Substitutions in a minibinder against a DIM6/NTAB family protein

The starting design is a helical minibinder of 83 residues that rests its first two helices on a bacterial DIM6/NTAB family protein, a type typically associated with flavoprotein oxygenases.

Target: MSEYAIVAPEDFDQSVFRLIGKEWMLVTAKNQEGKVNTMTASWGGLGVMWGKNVAVTVLRPQRYTKEFIDQSESFTLSFYDDTFKKDLSYLGSVSGRDEDKIAKTRLTPTDANGIPFFEEAKIVLICKKLYSQPMDPEGFVDKSLDEQWYPEKDYHVLYAAEIEQILVRKDS

Starting design: DKIYELFFAMADMLSENEELQEKYQQKLAEIVAQYGDAKDTKNPENKEKKEKKVMEEALELFEVLLENFGDDEELIEFYEELQ

The predicted pose of the binder on its target:
Amino acid sequence: MSEYAIVAPEDFDQSVFRLIGKEWMLVTAKNQEGKVNTMTASWGGLGVMWGKNVAVTVLRPQRYTKEFIDQSESFTLSFYDDTFKKDLSYLGSVSGRDEDKIAKTRLTPTDANGIPFFEEAKIVLICKKLYSQPMDPEGFVDKSLDEQWYPEKDYHVLYAAEIEQILVRKDS
Amino acid sequence: DKIYELFFAMADMLSENEELQEKYQQKLAEIVAQYGDAKDTKNPENKEKKEKKVMEEALELFEVLLENFGDDEELIEFYEELQ
Repeated sequence: MSEYAIVAPEDFDQSVFRLIGKEWMLVTAKNQEGKVNTMTASWGGLGVMWGKNVAVTVLRPQRYTKEFIDQSESFTLSFYDDTFKKDLSYLGSVSGRDEDKIAKTRLTPTDANGIPFFEEAKIVLICKKLYSQPMDPEGFVDKSLDEQWYPEKDYHVLYAAEIEQILVRKDS
Repeated sequence: DKIYELFFAMADMLSENEELQEKYQQKLAEIVAQYGDAKDTKNPENKEKKEKKVMEEALELFEVLLENFGDDEELIEFYEELQ
């Protein structure tokens, strides 16, 4: 749809801390069978690494969405206004293994060249994977983070991806 | 399911108060994520334990938020139903 403008990274002037930490995002990927799954995430980052504009997201290893992101070269990070906060709360708290959770939301599946997201997004980052690694517990300089967040030793898998496109809804 | 109603109520409370949103939106996100992590946990005993712990944390956050909505009879009634 032509509801989106492509925005150059240097013209993207959003607070990353607000977008990710307060507004949250959906991590959306398609598996090799063409099935789409998504989950809400509020941890991550945007920056520059390896001479590329990079997005970082993390998933715990048990999450169903990990199976999808691992089978795809690309995925999206998408952001929504507050009227979708209930949908995001739902998508972050249920498993797509157990139900067709997308069908229970107000979100409409769509894609950019086969890379999935939802029409209702105000901002979409088209991401191509560059690096993936489970967090190494020996890497915690502040060991209290390990104790606080990983008592079950289910360390998040870190995904770093090139931001190939930034789509911004024209009337947002 | 009571926990989803609780998440939805808290999302509404935060959307109505910018100061509370700034302070607690990340905490709500973490609680929501912990419940999703629990739902994908393979061991049934661990799953149930995690779900119960998340419900306790969600109720604690709701109590904190409710202090700023003391005149809202519907929210107070909902809290009493959860007791």

All structures and binding effects here are computed, not measured in a laboratory.

The binder's first helix lies against target Lys85, Lys86, Tyr90 and Ser93. Its second crosses target Trp24, with acidic side chains meeting target Arg18 and Lys22 at one end and Arg60, Arg63 and Arg97 at the other. Each trial alters the incumbent, the best binder so far, and is judged against it.

True or false: p.Glu22Asp with p.Gly36Glu would outperform the starting design in predicted binding. Prediction: false, it falls far short. The variant finds no reliable placement, so its contacts are unknown. Shortening Glu22 may strain its salt bridges to target Arg18 and Lys22, while glutamate may crowd the spot where Gly36 skims target Gly92 and Ser93.

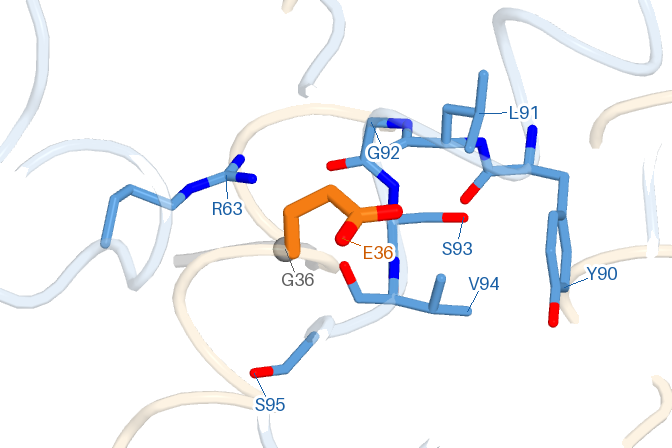
p.Gly36Glu, overlaid on the earlier pose, near target Arg63 and Ser93, with the old side chain gray, the new orange and target residues blue. These views use one predicted model apiece and draw its polar contacts as dashes; the text follows the consensus of the predictions, so the two can differ.

What happens to modelled binding with p.Asp12Glu, p.Gln25Asp and p.Leu28Asn? Prediction: it drops sharply. Glu12 keeps the salt bridge to target Lys86. On the second helix, however, both shorter polar residues merely graze target Trp24, and the hydrogen bond from position 25 to target Lys22's backbone disappears. Uncovering the tryptophan is a plausible cost.

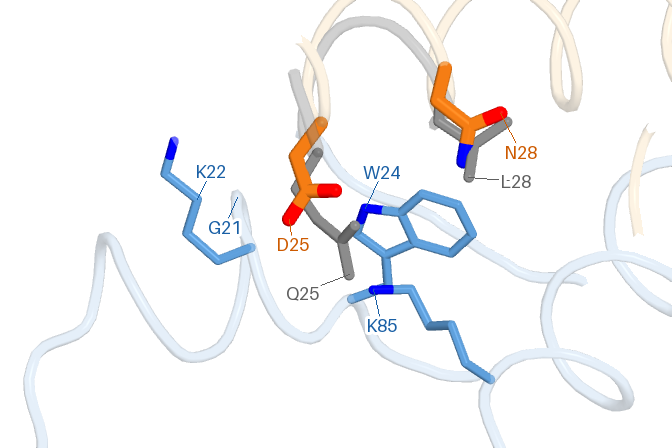
p.Gln25Asp and p.Leu28Asn beside target Lys22 and Trp24.

Is p.Lys39Gln with p.Asp40Glu neutral for predicted binding? Prediction: no, it is beneficial, and the pair joins the incumbent. Position 39 still only brushes the target. Glu40, late in the second helix, keeps the salt bridge to target Arg97 and hydrogen bonds to target Ser95 and Tyr64's backbone. No added contact explains the gain, though longer reach, or one less positive charge near the arginines, may help.

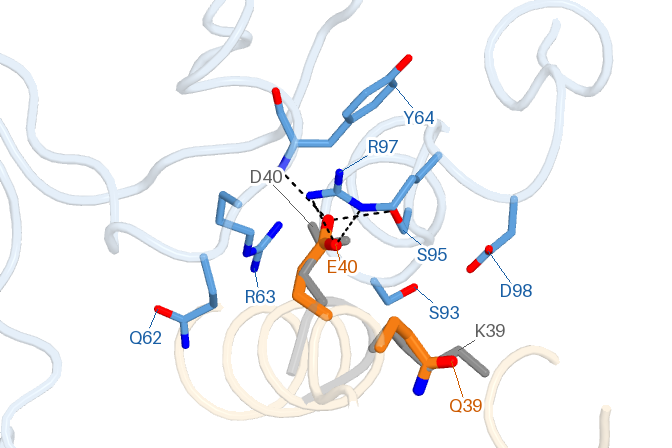
p.Asp40Glu and p.Lys39Gln near target Tyr64, Ser95 and Arg97.

Are p.Tyr4Phe, p.Ala11Leu and p.Gln21Gly together deleterious to modelled binding? Prediction: no, they are about neutral, and the incumbent stays. Phe4 lacks the hydroxyl that bonded to target Ser93's backbone, and Gly21 gives up a hydrogen bond to target Asp82. Leu11 extends its packing from target Lys85 to Trp24 and Lys86, perhaps compensating.

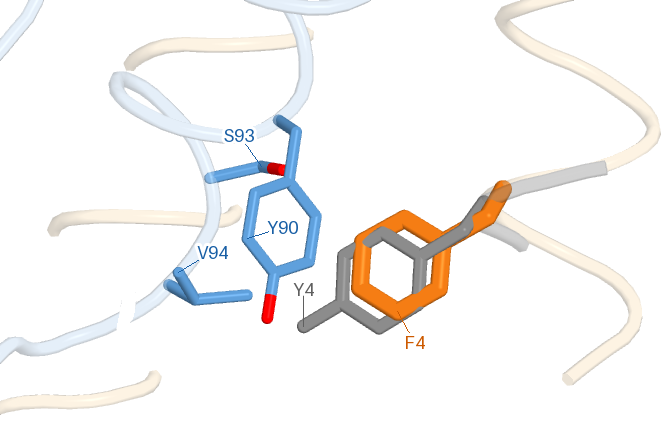
p.Tyr4Phe beside target Tyr90, Ser93 and Val94.

Could p.Glu22Lys, p.Leu28Ala and p.Gln39Leu boost predicted affinity? Prediction: no, they likely reduce it greatly. The charge reversal at 22 removes the salt bridges to target Arg18 and Lys22, and Ala28 scarcely reaches target Trp24. Leu39 gains packing against target Ser93 and Val94, apparently too little in return.

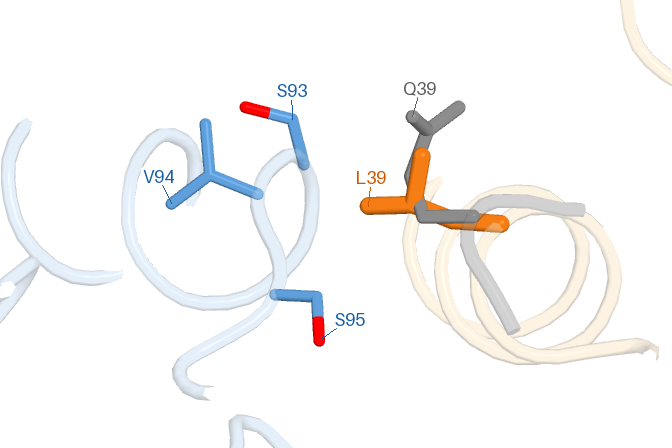
p.Gln39Leu near target Ser93 and Val94.

True or false: p.Tyr4Pro, p.Leu28Gly and p.Glu30Gln would beat the incumbent in modelled binding. Prediction: false, the variant trails badly. Pro4 loses tyrosine's contacts with target Tyr90, Ser93 and Val94, and Gly28 has no side chain to cover target Trp24. Gln30 still rests on target Trp149. Proline and glycine may also unsettle their helices.

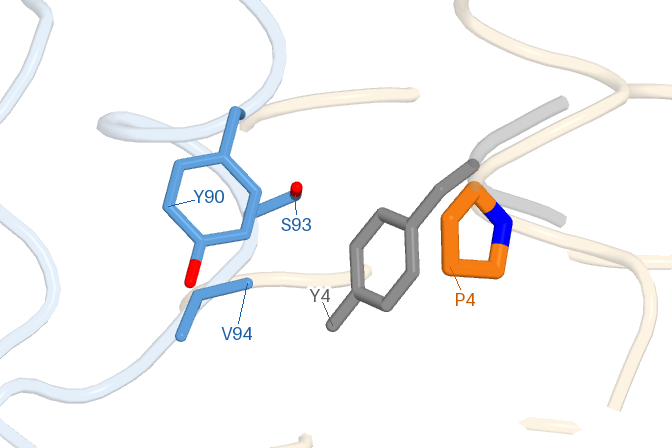
p.Tyr4Pro near target Tyr90, Ser93 and Val94.

What happens to predicted binding with p.Gln25Glu, p.Glu40Asp and p.Phe69Tyr? Prediction: it goes down. Glu25 trades its hydrogen bond to target Lys22's backbone for a salt bridge with target Lys85. Asp40 preserves the polar bonds, and loop position 69 stays off the interface. This fits a preference for glutamate at 40 without isolating it.

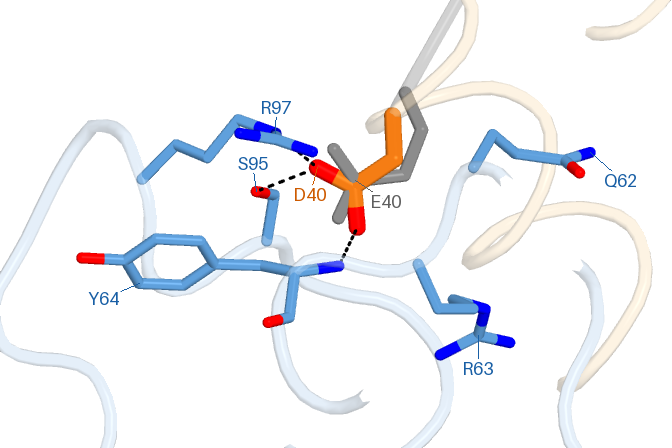
p.Glu40Asp among target Tyr64, Ser95 and Arg97.

Is the combination of p.Asp12Ala, p.Leu28Asn and p.Ala29Val neutral for modelled binding? Prediction: no, it is detrimental. Ala12 cannot form the salt bridge to target Lys86, and Asn28 again draws back from target Trp24. Val29 keeps contact with that ring and adds target Ser42, which seems not to cover the losses.

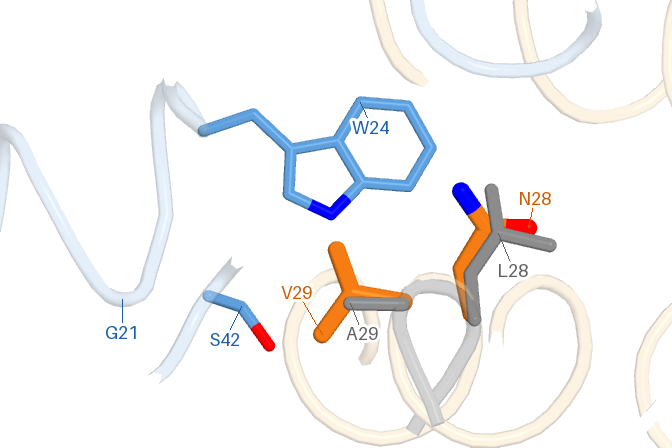
p.Ala29Val and p.Leu28Asn near target Trp24 and Ser42.

Is p.Glu30Lys with p.Glu40Ala deleterious to predicted binding? Prediction: yes, severely. Lys30 still lies against target Trp149, but Ala40 forfeits the bonds to target Tyr64, Ser95 and Arg97. Both substitutions also remove acids facing an arginine-rich surface, which probably weakens attraction.

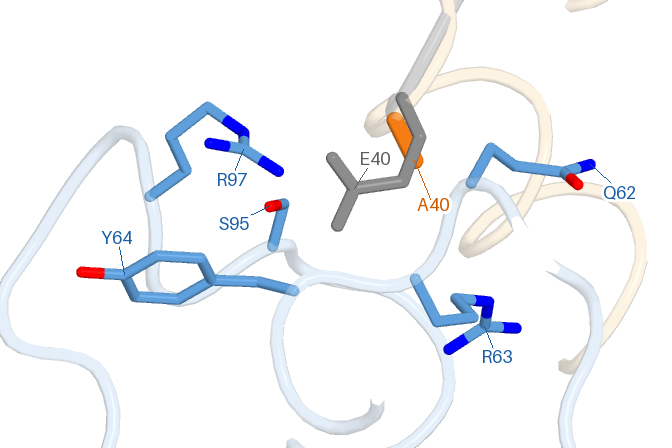
p.Glu40Ala near target Tyr64, Ser95 and Arg97.

Could p.Ala29Glu with p.Glu40Gln raise modelled affinity? Prediction: no, it likely lowers it. Glu29 adds a hydrogen bond to target Ser42. Gln40 still bonds to target Tyr64's backbone but loses the Arg97 salt bridge and Ser95 hydrogen bond. Since glutamine is about glutamate's size, charge seems to matter here.

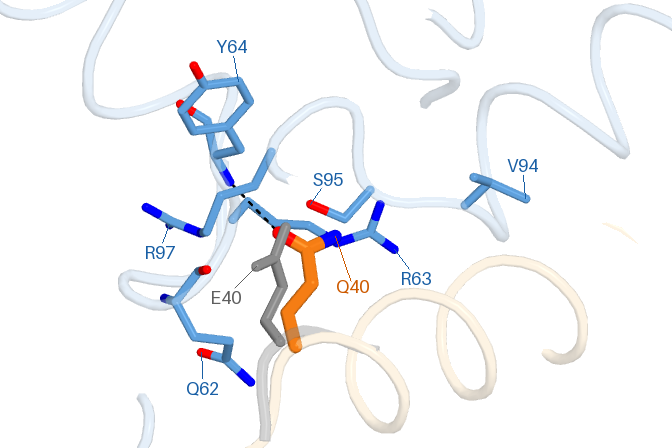
p.Glu40Gln among target Tyr64, Ser95 and Arg97.

True or false: p.Phe7Tyr, p.Gln26Arg and p.Ala33Gly would outdo the incumbent in predicted binding. Prediction: false, the variant underperforms. Tyr7 still meets target Ser93, and Gly33 retains the backbone hydrogen bond to target Arg63. Arg26 keeps its packing but brings a positive charge beside target Lys22, so repulsion may contribute. Binder Tyr4 also loses hold of target Ser93.

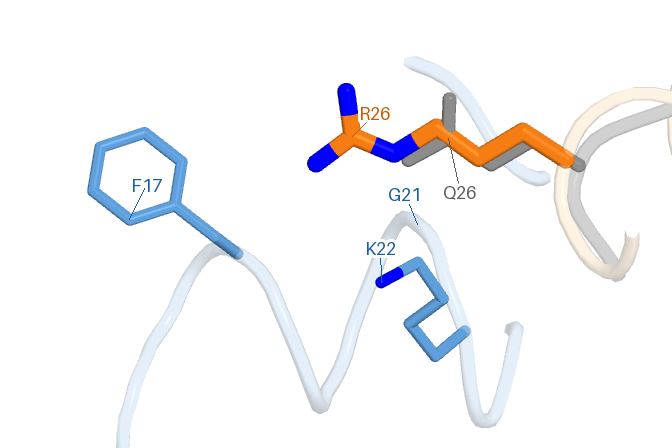
p.Gln26Arg beside target Gly21 and Lys22.

What happens to modelled binding with p.Gln25Trp, p.Leu28Glu and p.Val32Gln? Prediction: it falls steeply. Trp25 touches target Trp24 but drops the bond to target Lys22. Glu28 leaves the tryptophan to bond with target Ser89, and Gln32 replaces packing on target Ser89, Gly92 and Ser93 with a hydrogen bond to Ser93. Such bonds compete with water and may poorly replace nonpolar contact.

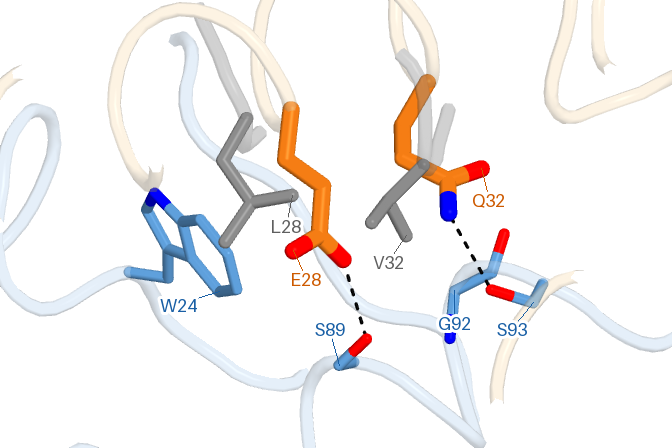
p.Val32Gln and p.Leu28Glu near target Trp24, Ser89 and Ser93.

Is the combination of p.Phe8Glu, p.Gly36Tyr and p.Lys42Tyr neutral for predicted binding? Prediction: no, it is strongly detrimental. Glu8 loses phenylalanine's contact with target Tyr90, and loop position 42 remains unengaged. Tyr36 gains contacts with target Arg63 and Gly92 through Ser95, yet its bulk may displace the binder, whose first helix loses contacts elsewhere.

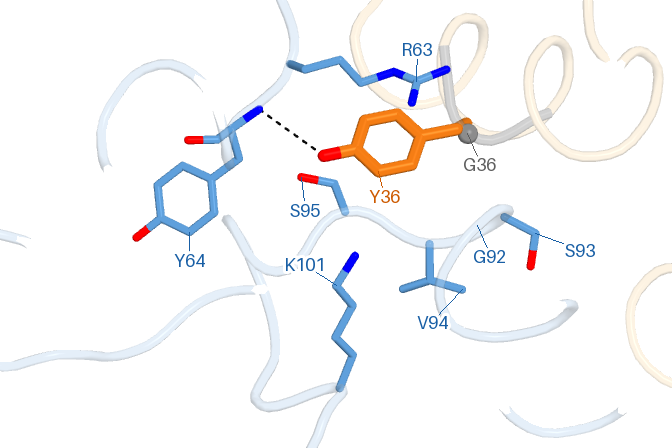
p.Gly36Tyr near target Arg63 and Gly92 through Ser95.

Are p.Tyr4Val, p.Ala11Val and p.Ala29Gly together deleterious to modelled binding? Prediction: no, they are advantageous, and all three enter the incumbent. Val11 adds target Lys86 to its packing on Lys85, while Val4 and Gly29 largely give up their predecessors' contacts. Binder Glu30 now hydrogen bonds to target Trp43, and binder Gln25 shifts its hydrogen bonding from target Lys22 to Trp24. The second helix may settle better, but no single substitution can claim the credit.

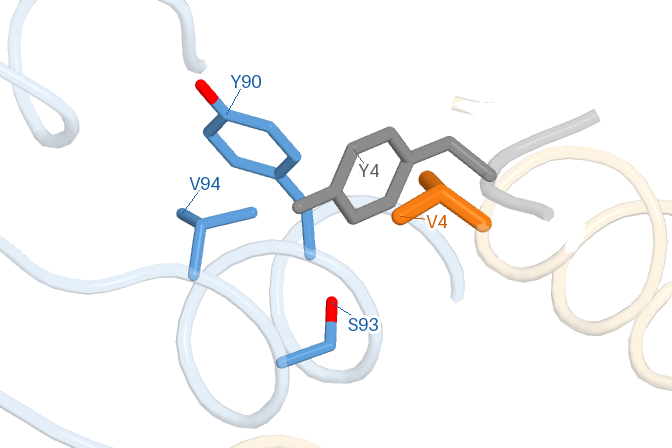
p.Tyr4Val near target Tyr90, Ser93 and Val94.

Could p.Leu28Trp with p.Glu40Phe boost predicted affinity? Prediction: no, it likely cuts it sharply. Trp28 still contacts target Trp24, and Phe40 packs where glutamate did, but a phenyl ring cannot replace the salt bridge and hydrogen bonds. Binder Glu30 also loses target Trp43, hinting that the bulk disturbs the fit.

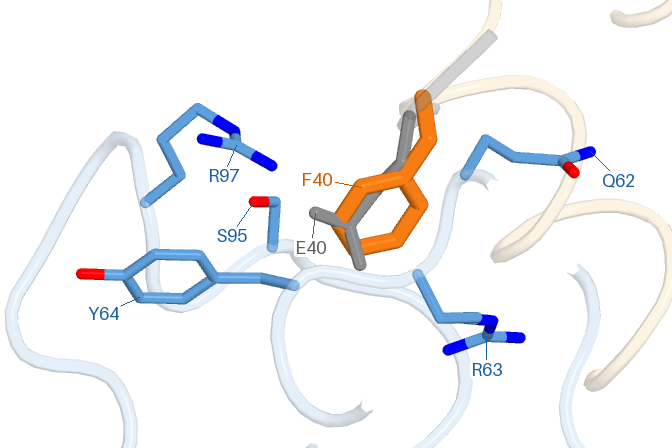
p.Glu40Phe among target Tyr64, Ser95 and Arg97.

True or false: p.Ala33Gln with p.Glu51Lys would surpass the incumbent in modelled binding. Prediction: false, the two roughly tie, and the incumbent remains. Gln33 keeps the backbone bond to target Arg63 and adds hydrogen bonds to target Ser42. Position 51, on the third helix, stays clear of the target. Binder Thr41 loses its bond to target Gln62, possibly offsetting the gain.

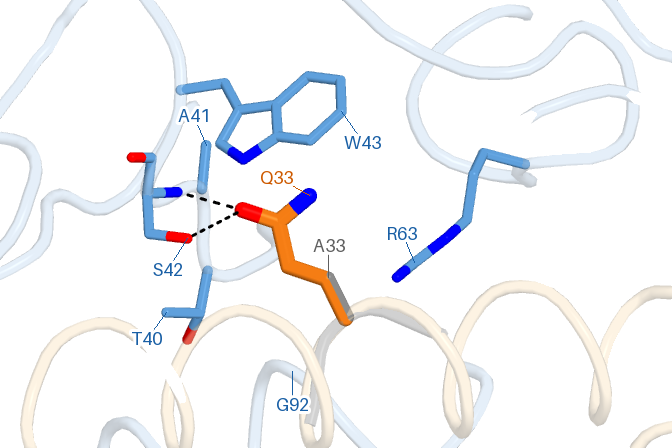
p.Ala33Gln near target Ala41, Ser42 and Arg63.

What happens to predicted binding with p.Gln21Lys and p.Thr41Ile? Prediction: it stays about level, and neither is kept. Lys21 turns a glancing contact with target Asp82 into a salt bridge, while Ile41, in a loop, lacks the hydroxyl to bond with target Gln62. The effects may cancel.

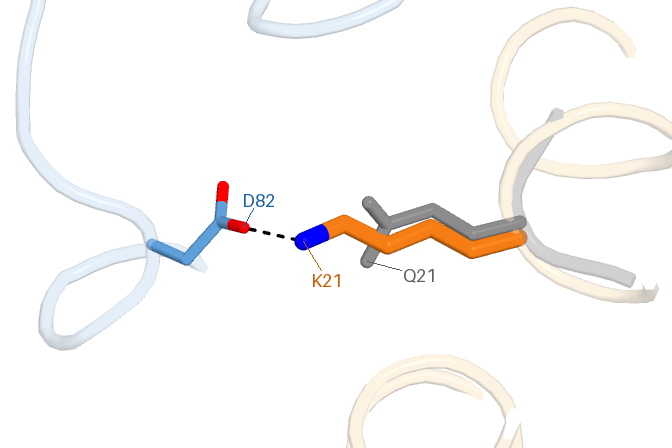
p.Gln21Lys beside target Asp82.

The best design overall carries p.Tyr4Val, p.Ala11Val, p.Ala29Gly, p.Lys39Gln and p.Asp40Glu. It is predicted to bind better than the start, with a confidently modelled interface.

Final design: DKIVELFFAMVDMLSENEELQEKYQQKLGEIVAQYGDAQETKNPENKEKKEKKVMEEALELFEVLLENFGDDEELIEFYEELQ

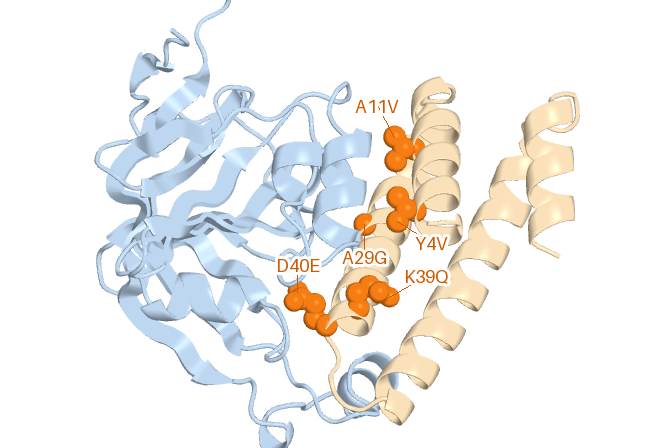
The whole final complex, target pale blue and binder pale orange, with side chains that differ from the start as orange spheres.

What does this target want? With the caution that substitutions always came in groups, the predictions favor acids facing its basic residues: binder Asp12 at target Lys86, Glu22 at Arg18 and Lys22, Asp37 at Arg60 and Arg63, and Glu40 at Arg97. Every variant replacing Glu40 fares worse.

Between these charges, they favor fitted packing: binder Leu28 and Gln25 on target Trp24, Phe8 on Tyr90, Val11 on Lys85 and Lys86, Val32 on Ser89 and Gly92, and Glu30 on Trp43 and Trp149. Small residues suit binder positions 29 and 36, while 4, 21 and 33 appear more tolerant. The predictions discourage replacing Leu28, enlarging Gly36, adding positive charge beside target Lys22, and trading nonpolar packing for isolated hydrogen bonds.